Nanobody mutations against a four helix bundle protein

The target was a four helix bundle protein with this sequence: MQNEKEKFKKDFIKRLISFSLRTLDFCKIDTKDRRLWVVINQLIRSATSIGANVVEAKSSSSRRDYIKFFEIALKSANETKYWLILIKELVSDKNKAEELLAEVDEISKIIGSSVLTLKGKK

Its site was a mostly helical surface, with aromatic and aliphatic side chains bordered by lysines and small polar residues. The binder was a nanobody (VHH), numbered sequentially along its chain, that started as: EVQLVESGGGLVQPGGSLTLSCAASGFTLGLNVMAWYRQAPGKKRELVAAIFDNGATLYMDSVKGRFTISRDNAKNSVYLQMNSLRAEDTAVYYCARGRHVMSDDFSWGQGTLVTVSS

Here is the predicted structure of the unmutated complex.
């Protein structure tokens, strides 16, 4: 029982870490375009914040804080989508941006479903 | 009362396919995270796949590309399509229901045995 629950959580957290690392690798873009530098910084912050906040929820001391960290993670995921949409228009390797967009869309759906359940909306 | 009834297990040869079904009652399927777990003899129960109300999925690494979880909200049922089966997939497969991705409170079925053997 306990190990099964921990494995499920570990698999999701592993996926969030993998997304963060893939995004960081994507952001190794060598460019003179200052607009791209700004978007890259925002993308790094928002993408890495997703996993950080899910981990923070696990350590929270109240249900209210638990839900709050999940909501912050969801906001960060949606923000990450926006930065990836912008960066896709600014880079030549659009396929990698599209792969990251598809993954963060999936991640946001998982977190979004959980927020609704935690808030008693379903 | 929440009930989960698995079916579709059986004996199959390596490389073969099986479809597992899970019929749910006592709750509306589409509001929950539904998952398949498996337990091989002498091993801990492990997550195989999960599906969320909005269609998002999560798979363990060893089954990615071979197994597909799906749901039919109208029939209140969850399915696991298992292709390219290997001896290591031999286990009792359990349907499970949780409320969210980090949930500690899961409801379980009785399980269905899958044996992959020559």
């Amino acid at each position: 029982m306990q190990n099964e629950k921990e494995k499920f959580k570990k698999d999701f957290i592993k996926r969030l870490i993998s997304f963060s690392l893939r995004t960081l690798d994507f952001c190794k873009i060598d460019t003179k375009d200052r607009r791209l530098w700004v978007v890259i910084n925002q993308l790094i912050r928002s993408a890495t914040s997703i996993g950080a906040n899910v981990v923070e929820a696990k350590s929270s001391s109240s249900r209210r804080d638990y839900i709050k960290f999940f909501e912050i993670a969801l906001k960060s995921a949606n923000e990450t989508k926006y930065w990836l949409i912008l960066i896709k228009e600014l880079v030549s390797d659009k396929n990698k941006a599209e792969e990251l967009l598809a993954e963060v869309d999936e991640i946001s759906k998982i977190i979004g479903s959980s927020v609704l359940t935690l808030k008693g909306k379903k | 009362e929440v009930q989960l009834v698995e079916s579709g297990g059986g004996l199959v040869q390596p490389g073969g396919s099986l479809t597992l079904s899970c019929a749910a009652s006592g709750f509306t399927l589409g509001l929950n995270v539904m998952a398949w777990y498996r337990q091989a003899p002498g091993k801990k129960r492990e997550l195989v796949a999960a599906i969320f109300d909005n269609g998002a999925t999560l798979y363990m690494d060893s089954v990615k590309g071979r197994f597909t979880i799906s749901r039919d909200n109208a029939k209140n049922s969850v399915y696991l399509q298992m292709n390219s089966l290997r001896a290591e997939d031999t286990a009792v497969y359990y349907c499970a229901r949780g409320r969210h991705v980090m949930s500690d409170d899961f409801s379980w079925g009785q399980g269905t045995l899958v044996t992959v053997s020559s």

In the starting model, binder V101 in CDR3 lay against target F8, F12, F70 and I110, while CDR2 ran along target E106, K109, I110 and S113. All structures and binding outcomes here came from computation, and none from experiment. Each design mutated the incumbent, meaning the best binder up to that point.

1. Note on N54D/D104W: predicted affinity for the target weakened greatly. Binder N54 in CDR2 had hydrogen-bonded to the backbone of target K109, and binder D104 in CDR3 had formed a salt bridge with target K9. The variant could not be placed reliably on the target. Aspartate lacks the amide donor of asparagine and tryptophan cannot form a salt bridge, so either mutation may have removed an anchor.

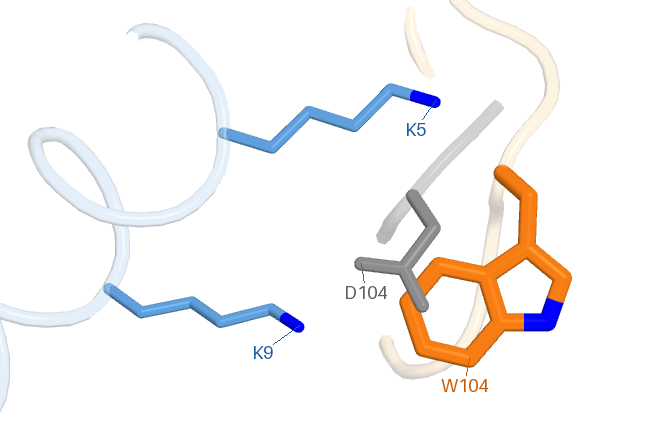
D104W laid onto the earlier pose beside target K5 and K9, with the old side chain gray, the new one orange and target residues blue. Each close-up shows one of several predicted models, with close polar atoms joined by dashes; the text goes by what most predictions agree on, which may be fewer bonds.

2. For L58M/D104E, modelled binding improved relative to the incumbent. In CDR2, binder L58 had rested on target F8, whereas M58 reached target D11, F12 and I110, perhaps because methionine is longer and more flexible. Binder E104 kept the backbone hydrogen bond to target K5 and the salt bridge with target K9, and framework W108 gained contact with target E4. Both mutations were carried forward, their separate contributions unknown.

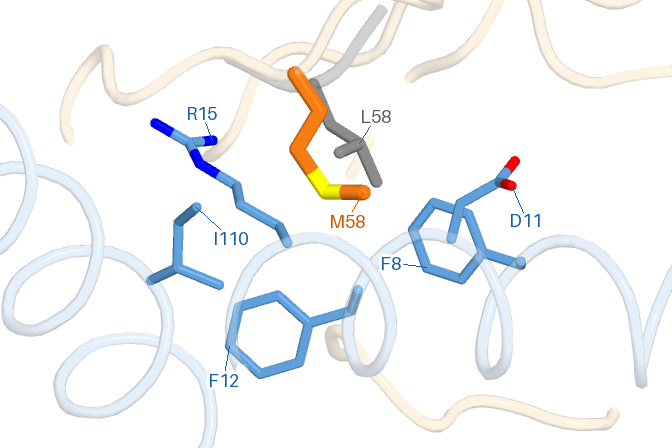
L58M with target F8, D11, F12, R15 and I110.

3. In the case of V33G/T57K, affinity was expected to decrease sharply. Binder V33 in CDR1 had only grazed target F8, and binder T57 in CDR2 had hydrogen-bonded to target R15 and E106 through its backbone. No dependable complex emerged. The old contacts did not explain this, although both β-branched residues may have helped hold the nanobody's binding surface in shape.

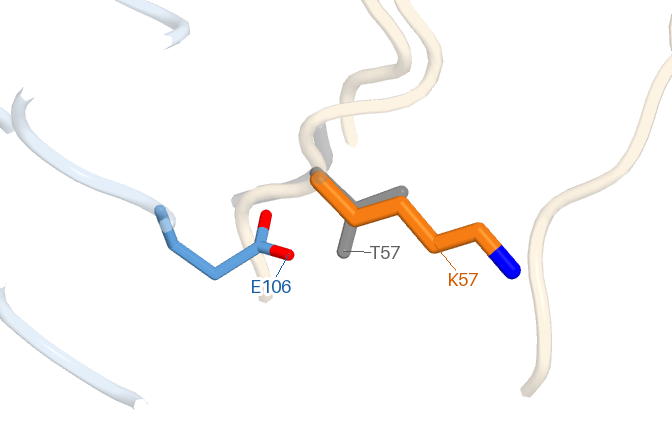
T57K with target E106.

4. When G98L/E104D was modelled, it came out far ahead of the incumbent. Binder G98 in CDR3 had made no lasting contact, but L98 settled against target F8, plausibly burying more of its ring. The restored binder D104 kept the salt bridge with target K9, despite lying near the like charge of target E6. Binder L31 gained packing against target L116 and K121 and a backbone-to-backbone hydrogen bond with target K122. Binder D53 lost a salt bridge with that lysine, and binder M58 left target I110. Both mutations were carried forward.

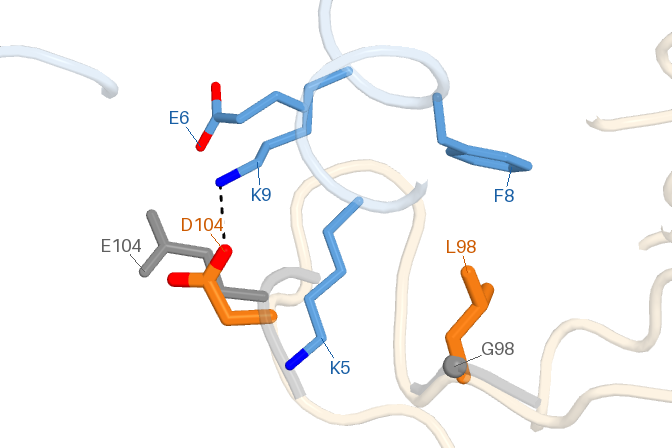
G98L and E104D with target K5, E6, F8 and K9.

5. The model output for M58Y/R99Y was severely impaired binding. Binder M58 had touched target F8, D11 and F12; Y58 hydrogen-bonded to the aspartate but left both rings. In CDR3, binder Y99 stayed against target T117, as the arginine had, while binder L31 lost its backbone bond to target K122. The new polar contact may have been a poor trade for hydrophobic packing.

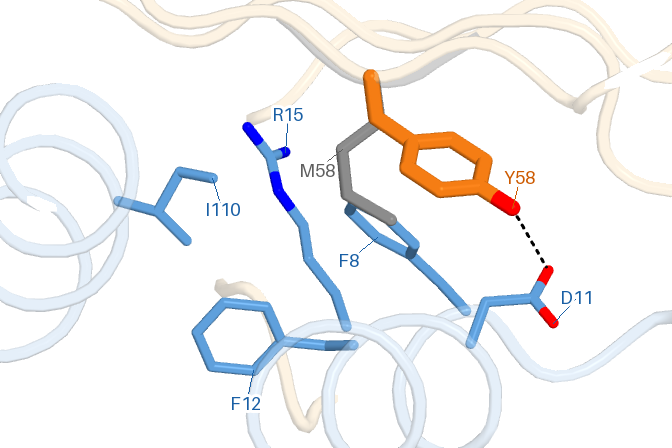
M58Y with target F8, D11, F12, R15 and I110.

6. With A56K/R99Q, the binder's predicted affinity fell steeply. Binder A56 in CDR2 had sat against target K109 and I110, and binder R99 had met target T117 through packing and a backbone hydrogen bond. The variant's position on the target was uncertain. Position 56 may have had too little room for a long, charged side chain, though the glutamine could also have contributed.

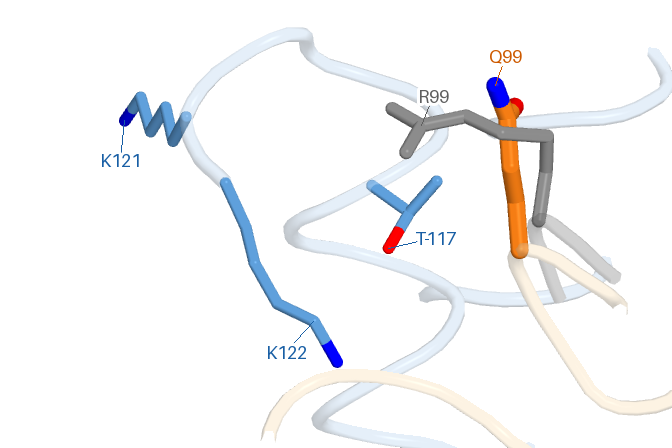
R99Q with target T117, K121 and K122.

7. Note on T28L/F106S: computed affinity weakened greatly. Binder position 28 in CDR1 made no persistent contact with either side chain. In CDR3, binder F106 had lain against target K5, which the small serine hardly reached. Binder L31 lost target L116, K121 and its backbone bond to K122, while binder D53 regained its salt bridge with target K122 and binder M58 returned to target I110. Losing the ring's cover over the lysine's aliphatic stem was one plausible cost.

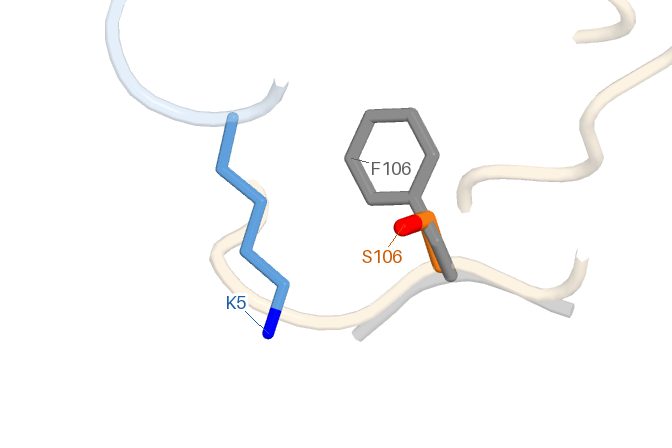
F106S with target K5.

8. For L31R/D53R, modelled binding deteriorated sharply relative to the incumbent. Binder R31 kept only the leucine's packing against target K122. Binder D53 in CDR2 had hydrogen-bonded to target S113; R53 did so through its backbone and added bonds to target T117 and the backbones of K121 and K122. However, binder T57 lost its bonds to target R15 and E106. Two arginines may have suited the target's lysine-rich end poorly, despite the added hydrogen bonds.

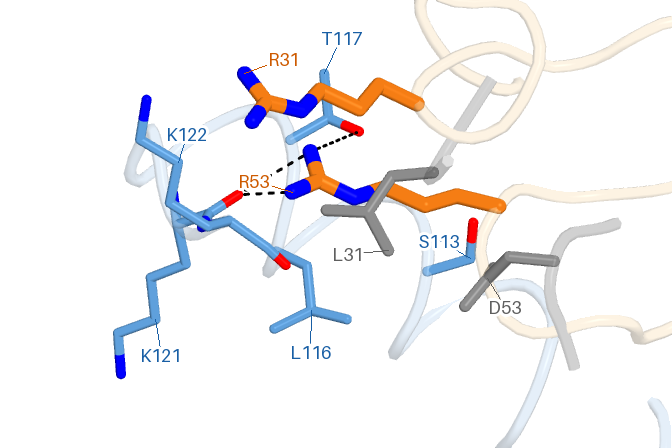
L31R and D53R with target S113, L116, T117, K121 and K122.

9. In the case of M58L/F106V, affinity was expected to decrease greatly. Binder M58 had packed against target F8, D11 and F12, whereas L58 only brushed target F12 and R15. Binder V106 still met target K5, but binder L31 lost its backbone bond to target K122. Both replacements were hydrophobic, which suggested that shape and reach mattered as well.

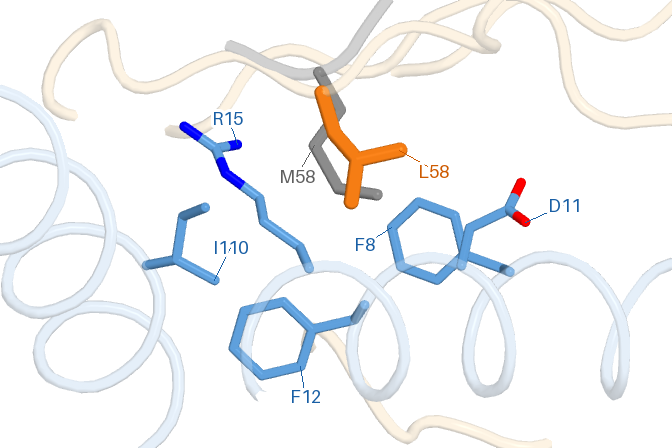
M58L with target F8, D11, F12, R15 and I110.

10. When A56D/L98T was modelled, it came out far behind the incumbent. Binder A56 had rested on target K109 and I110, and binder L98 on target F8. The variant had no reliable binding arrangement. Both mutations put polar groups where nonpolar ones had packed, and the aspartate may also have been repelled by nearby target E106.

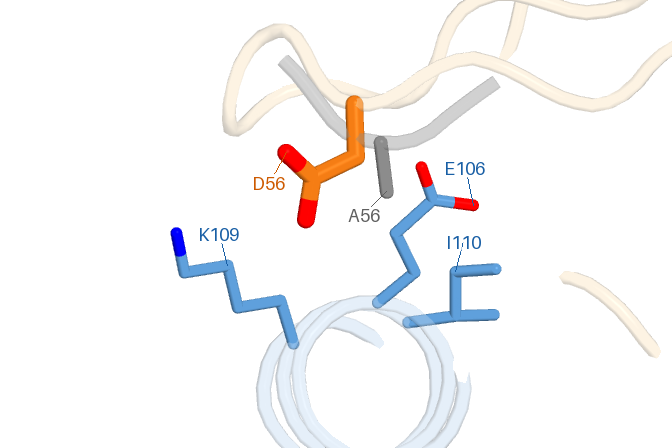
A56D with target E106, K109 and I110.

11. The model output for D53S/L98H was heavily impaired binding. Binder S53 preserved the hydrogen bond to target S113, and binder H98 still lay against target F8, so the local contacts explained little. Farther off, binder L31 lost target L116, K121 and its backbone bond to K122. The more polar histidine may also have been a poorer partner than leucine for the phenyl ring.

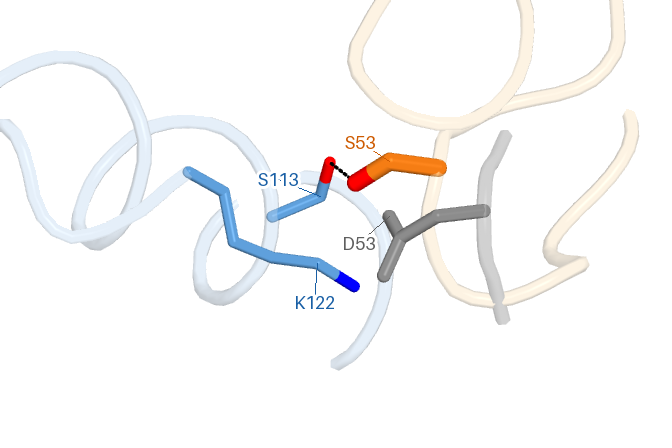
D53S with target S113 and K122.

12. With D53R/H100Q, predicted affinity fell a long way. Binder R53 exchanged the hydrogen bond to target S113 for bonds to target T117 and the K121 backbone. In CDR3, binder H100 had fitted among target Y66, S114, T117 and L118; Q100 hydrogen-bonded to the first two but no longer packed against the tyrosine. Binder L31 lost the same contacts as in design 11. Extra hydrogen bonds apparently did not repay the lost packing.

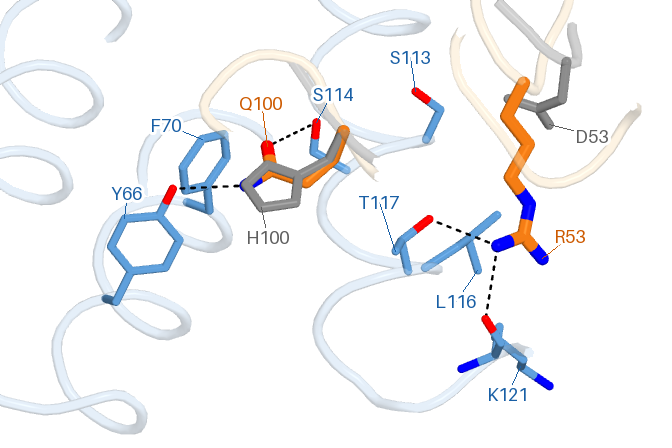
H100Q and D53R with target Y66, F70, S113, S114, L116, T117 and K121.

13. Note on H100S/V101M: computed affinity weakened sharply. Of the histidine's four partners, binder S100 retained only target T117. Binder M101 still met target F8, F12 and F70, but lacked the valine's contact with target I110 and its backbone bond to target S114. Binder L31 again lost most of its contacts. Shrinking one residue while lengthening its neighbour may have unseated the tip of CDR3.

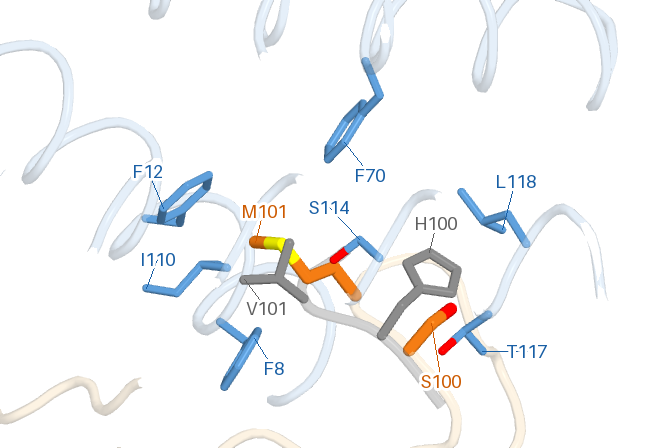
V101M and H100S with target F8, F12, F70, I110, S114, T117 and L118.

14. For D53E/R99I, modelled binding deteriorated relative to the incumbent. Binder E53 kept the charge but lost the hydrogen bond to target S113, only skimming that residue and target L116. Binder I99 scarcely reached target T117, which the arginine had engaged through packing and a backbone bond. Binder L31 also lost its backbone bond to target K122. Side-chain geometry seemed to matter at one or both mutated positions.

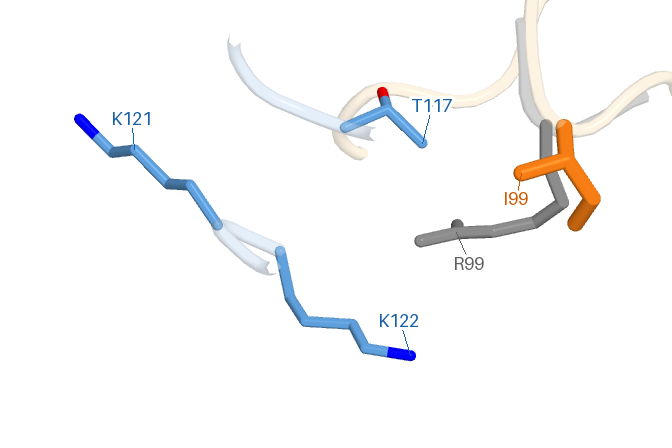
R99I with target T117, K121 and K122.

15. In the case of A56G/M58L, a large decrease in affinity was expected. Without the alanine's methyl group, binder G56 gave up packing against target K109 and I110. Binder L58 met target F8, R15 and I110 in place of the methionine's F8, D11 and F12, and binder L31 came away from target K121 and K122. Glycine may have loosened CDR2, but its effect could not be separated from the leucine's.

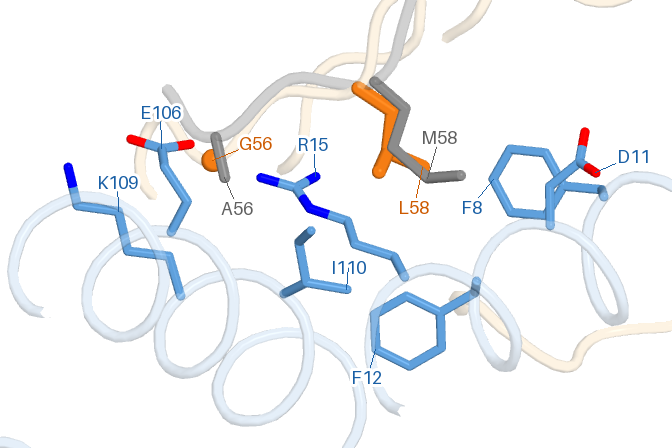
M58L and A56G with target F8, D11, F12, R15, E106, K109 and I110.

16. When L31Q/F52Y was modelled, it finished far behind the incumbent. Binder L31 had engaged target L116, K121 and K122, whereas Q31 made only glancing contact with target T117 and K122. In CDR2, binder Y52 kept target I110 and added target F8, but binder N54 and T57 lost their hydrogen bonds to the target. The added hydroxyl may have shifted CDR2, while the glutamine removed a hydrophobic contact from CDR1.

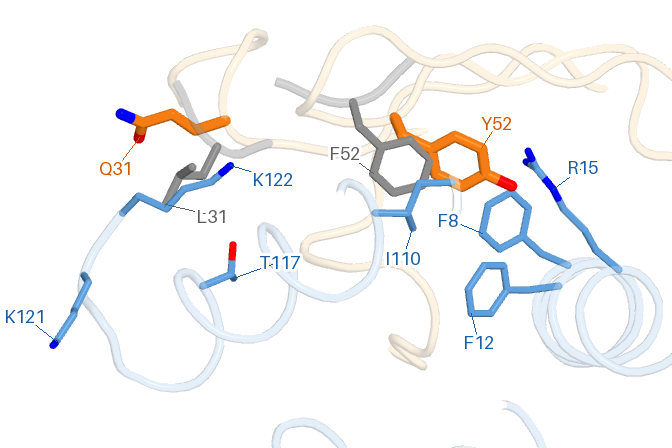
L31Q and F52Y with target F8, F12, R15, I110, T117, K121 and K122.

17. The model output for V101E/F106S was severely impaired binding. Binder V101 had occupied the cluster of target F8, F12, F70 and I110, and binder F106 had covered target K5. No trustworthy placement was found. Burying a carboxylate among nonpolar side chains was probably costly, although F106S had also been part of the much poorer design 7.

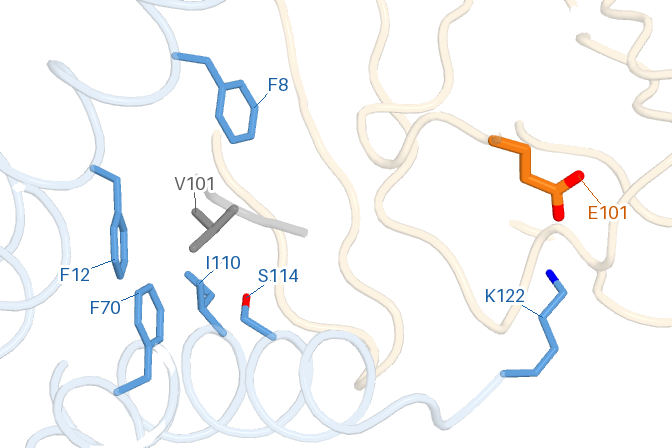
V101E laid onto the earlier pose with target F8, F12, F70, I110, S114 and K122.

18. With L31N/F52I, predicted affinity fell steeply. Binder N31 hydrogen-bonded to target T117 and touched target K122, but lacked the leucine's backbone bond and its packing against target L116 and K121. Binder I52 kept target I110 and added target K109, while binder R99 lost its backbone bond to target T117. Like designs 8 and 16, this suggested that polar side chains suited binder position 31 poorly, though none was tried alone.

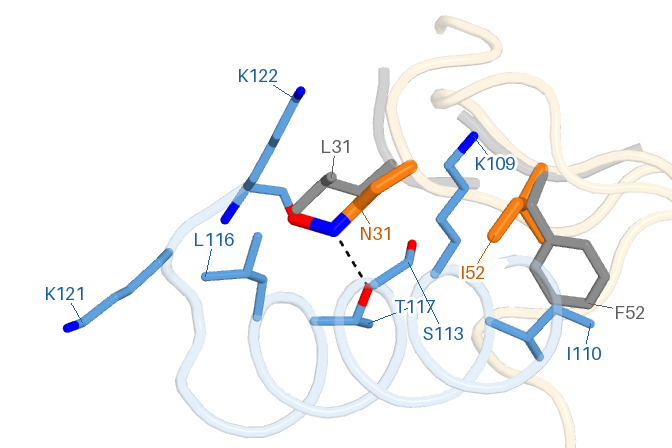
L31N and F52I with target K109, I110, S113, L116, T117, K121 and K122.

The best binder overall was design 4, which had a confidently modelled interface and was predicted to bind far better than the start. Because position 104 had returned to aspartate, its net mutations were L58M/G98L.

Final sequence: EVQLVESGGGLVQPGGSLTLSCAASGFTLGLNVMAWYRQAPGKKRELVAAIFDNGATMYMDSVKGRFTISRDNAKNSVYLQMNSLRAEDTAVYYCARLRHVMSDDFSWGQGTLVTVSS

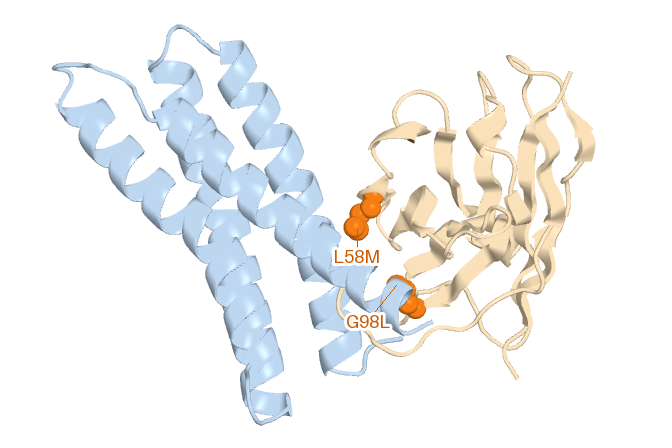
The whole final complex, with the target pale blue, the binder pale orange and the side chains changed by L58M/G98L as orange spheres.

The predictions favored closely fitted hydrophobic cover over target F8, F12, F70 and I110. In the binder, this meant a compact valine at 101, leucine at 98, flexible methionine at 58, phenylalanine at 52 and a small alanine at 56. Binder H100 supplied a ring against target Y66 and L118, and binder F106 another against target K5. At the target's C-terminal end, the models preferred leucine at binder position 31; its backbone bond to target K122 was missing from every later design that could be placed.

Around that core, the predictions favored short polar side chains: binder D53 for target S113, binder N54 for the backbone of target K109, and an acid at binder 104 for target K9, where aspartate and glutamate both made the salt bridge. Binder T57 and R99 added backbone hydrogen bonds. The models disfavored charge at binder 56 or 101, polar replacements at 31 or 98, smaller side chains at 100 or 106, longer ones at 53, and hydrogen bonds gained at the expense of packing. Since all mutations came in pairs, each single-position preference remained an inference.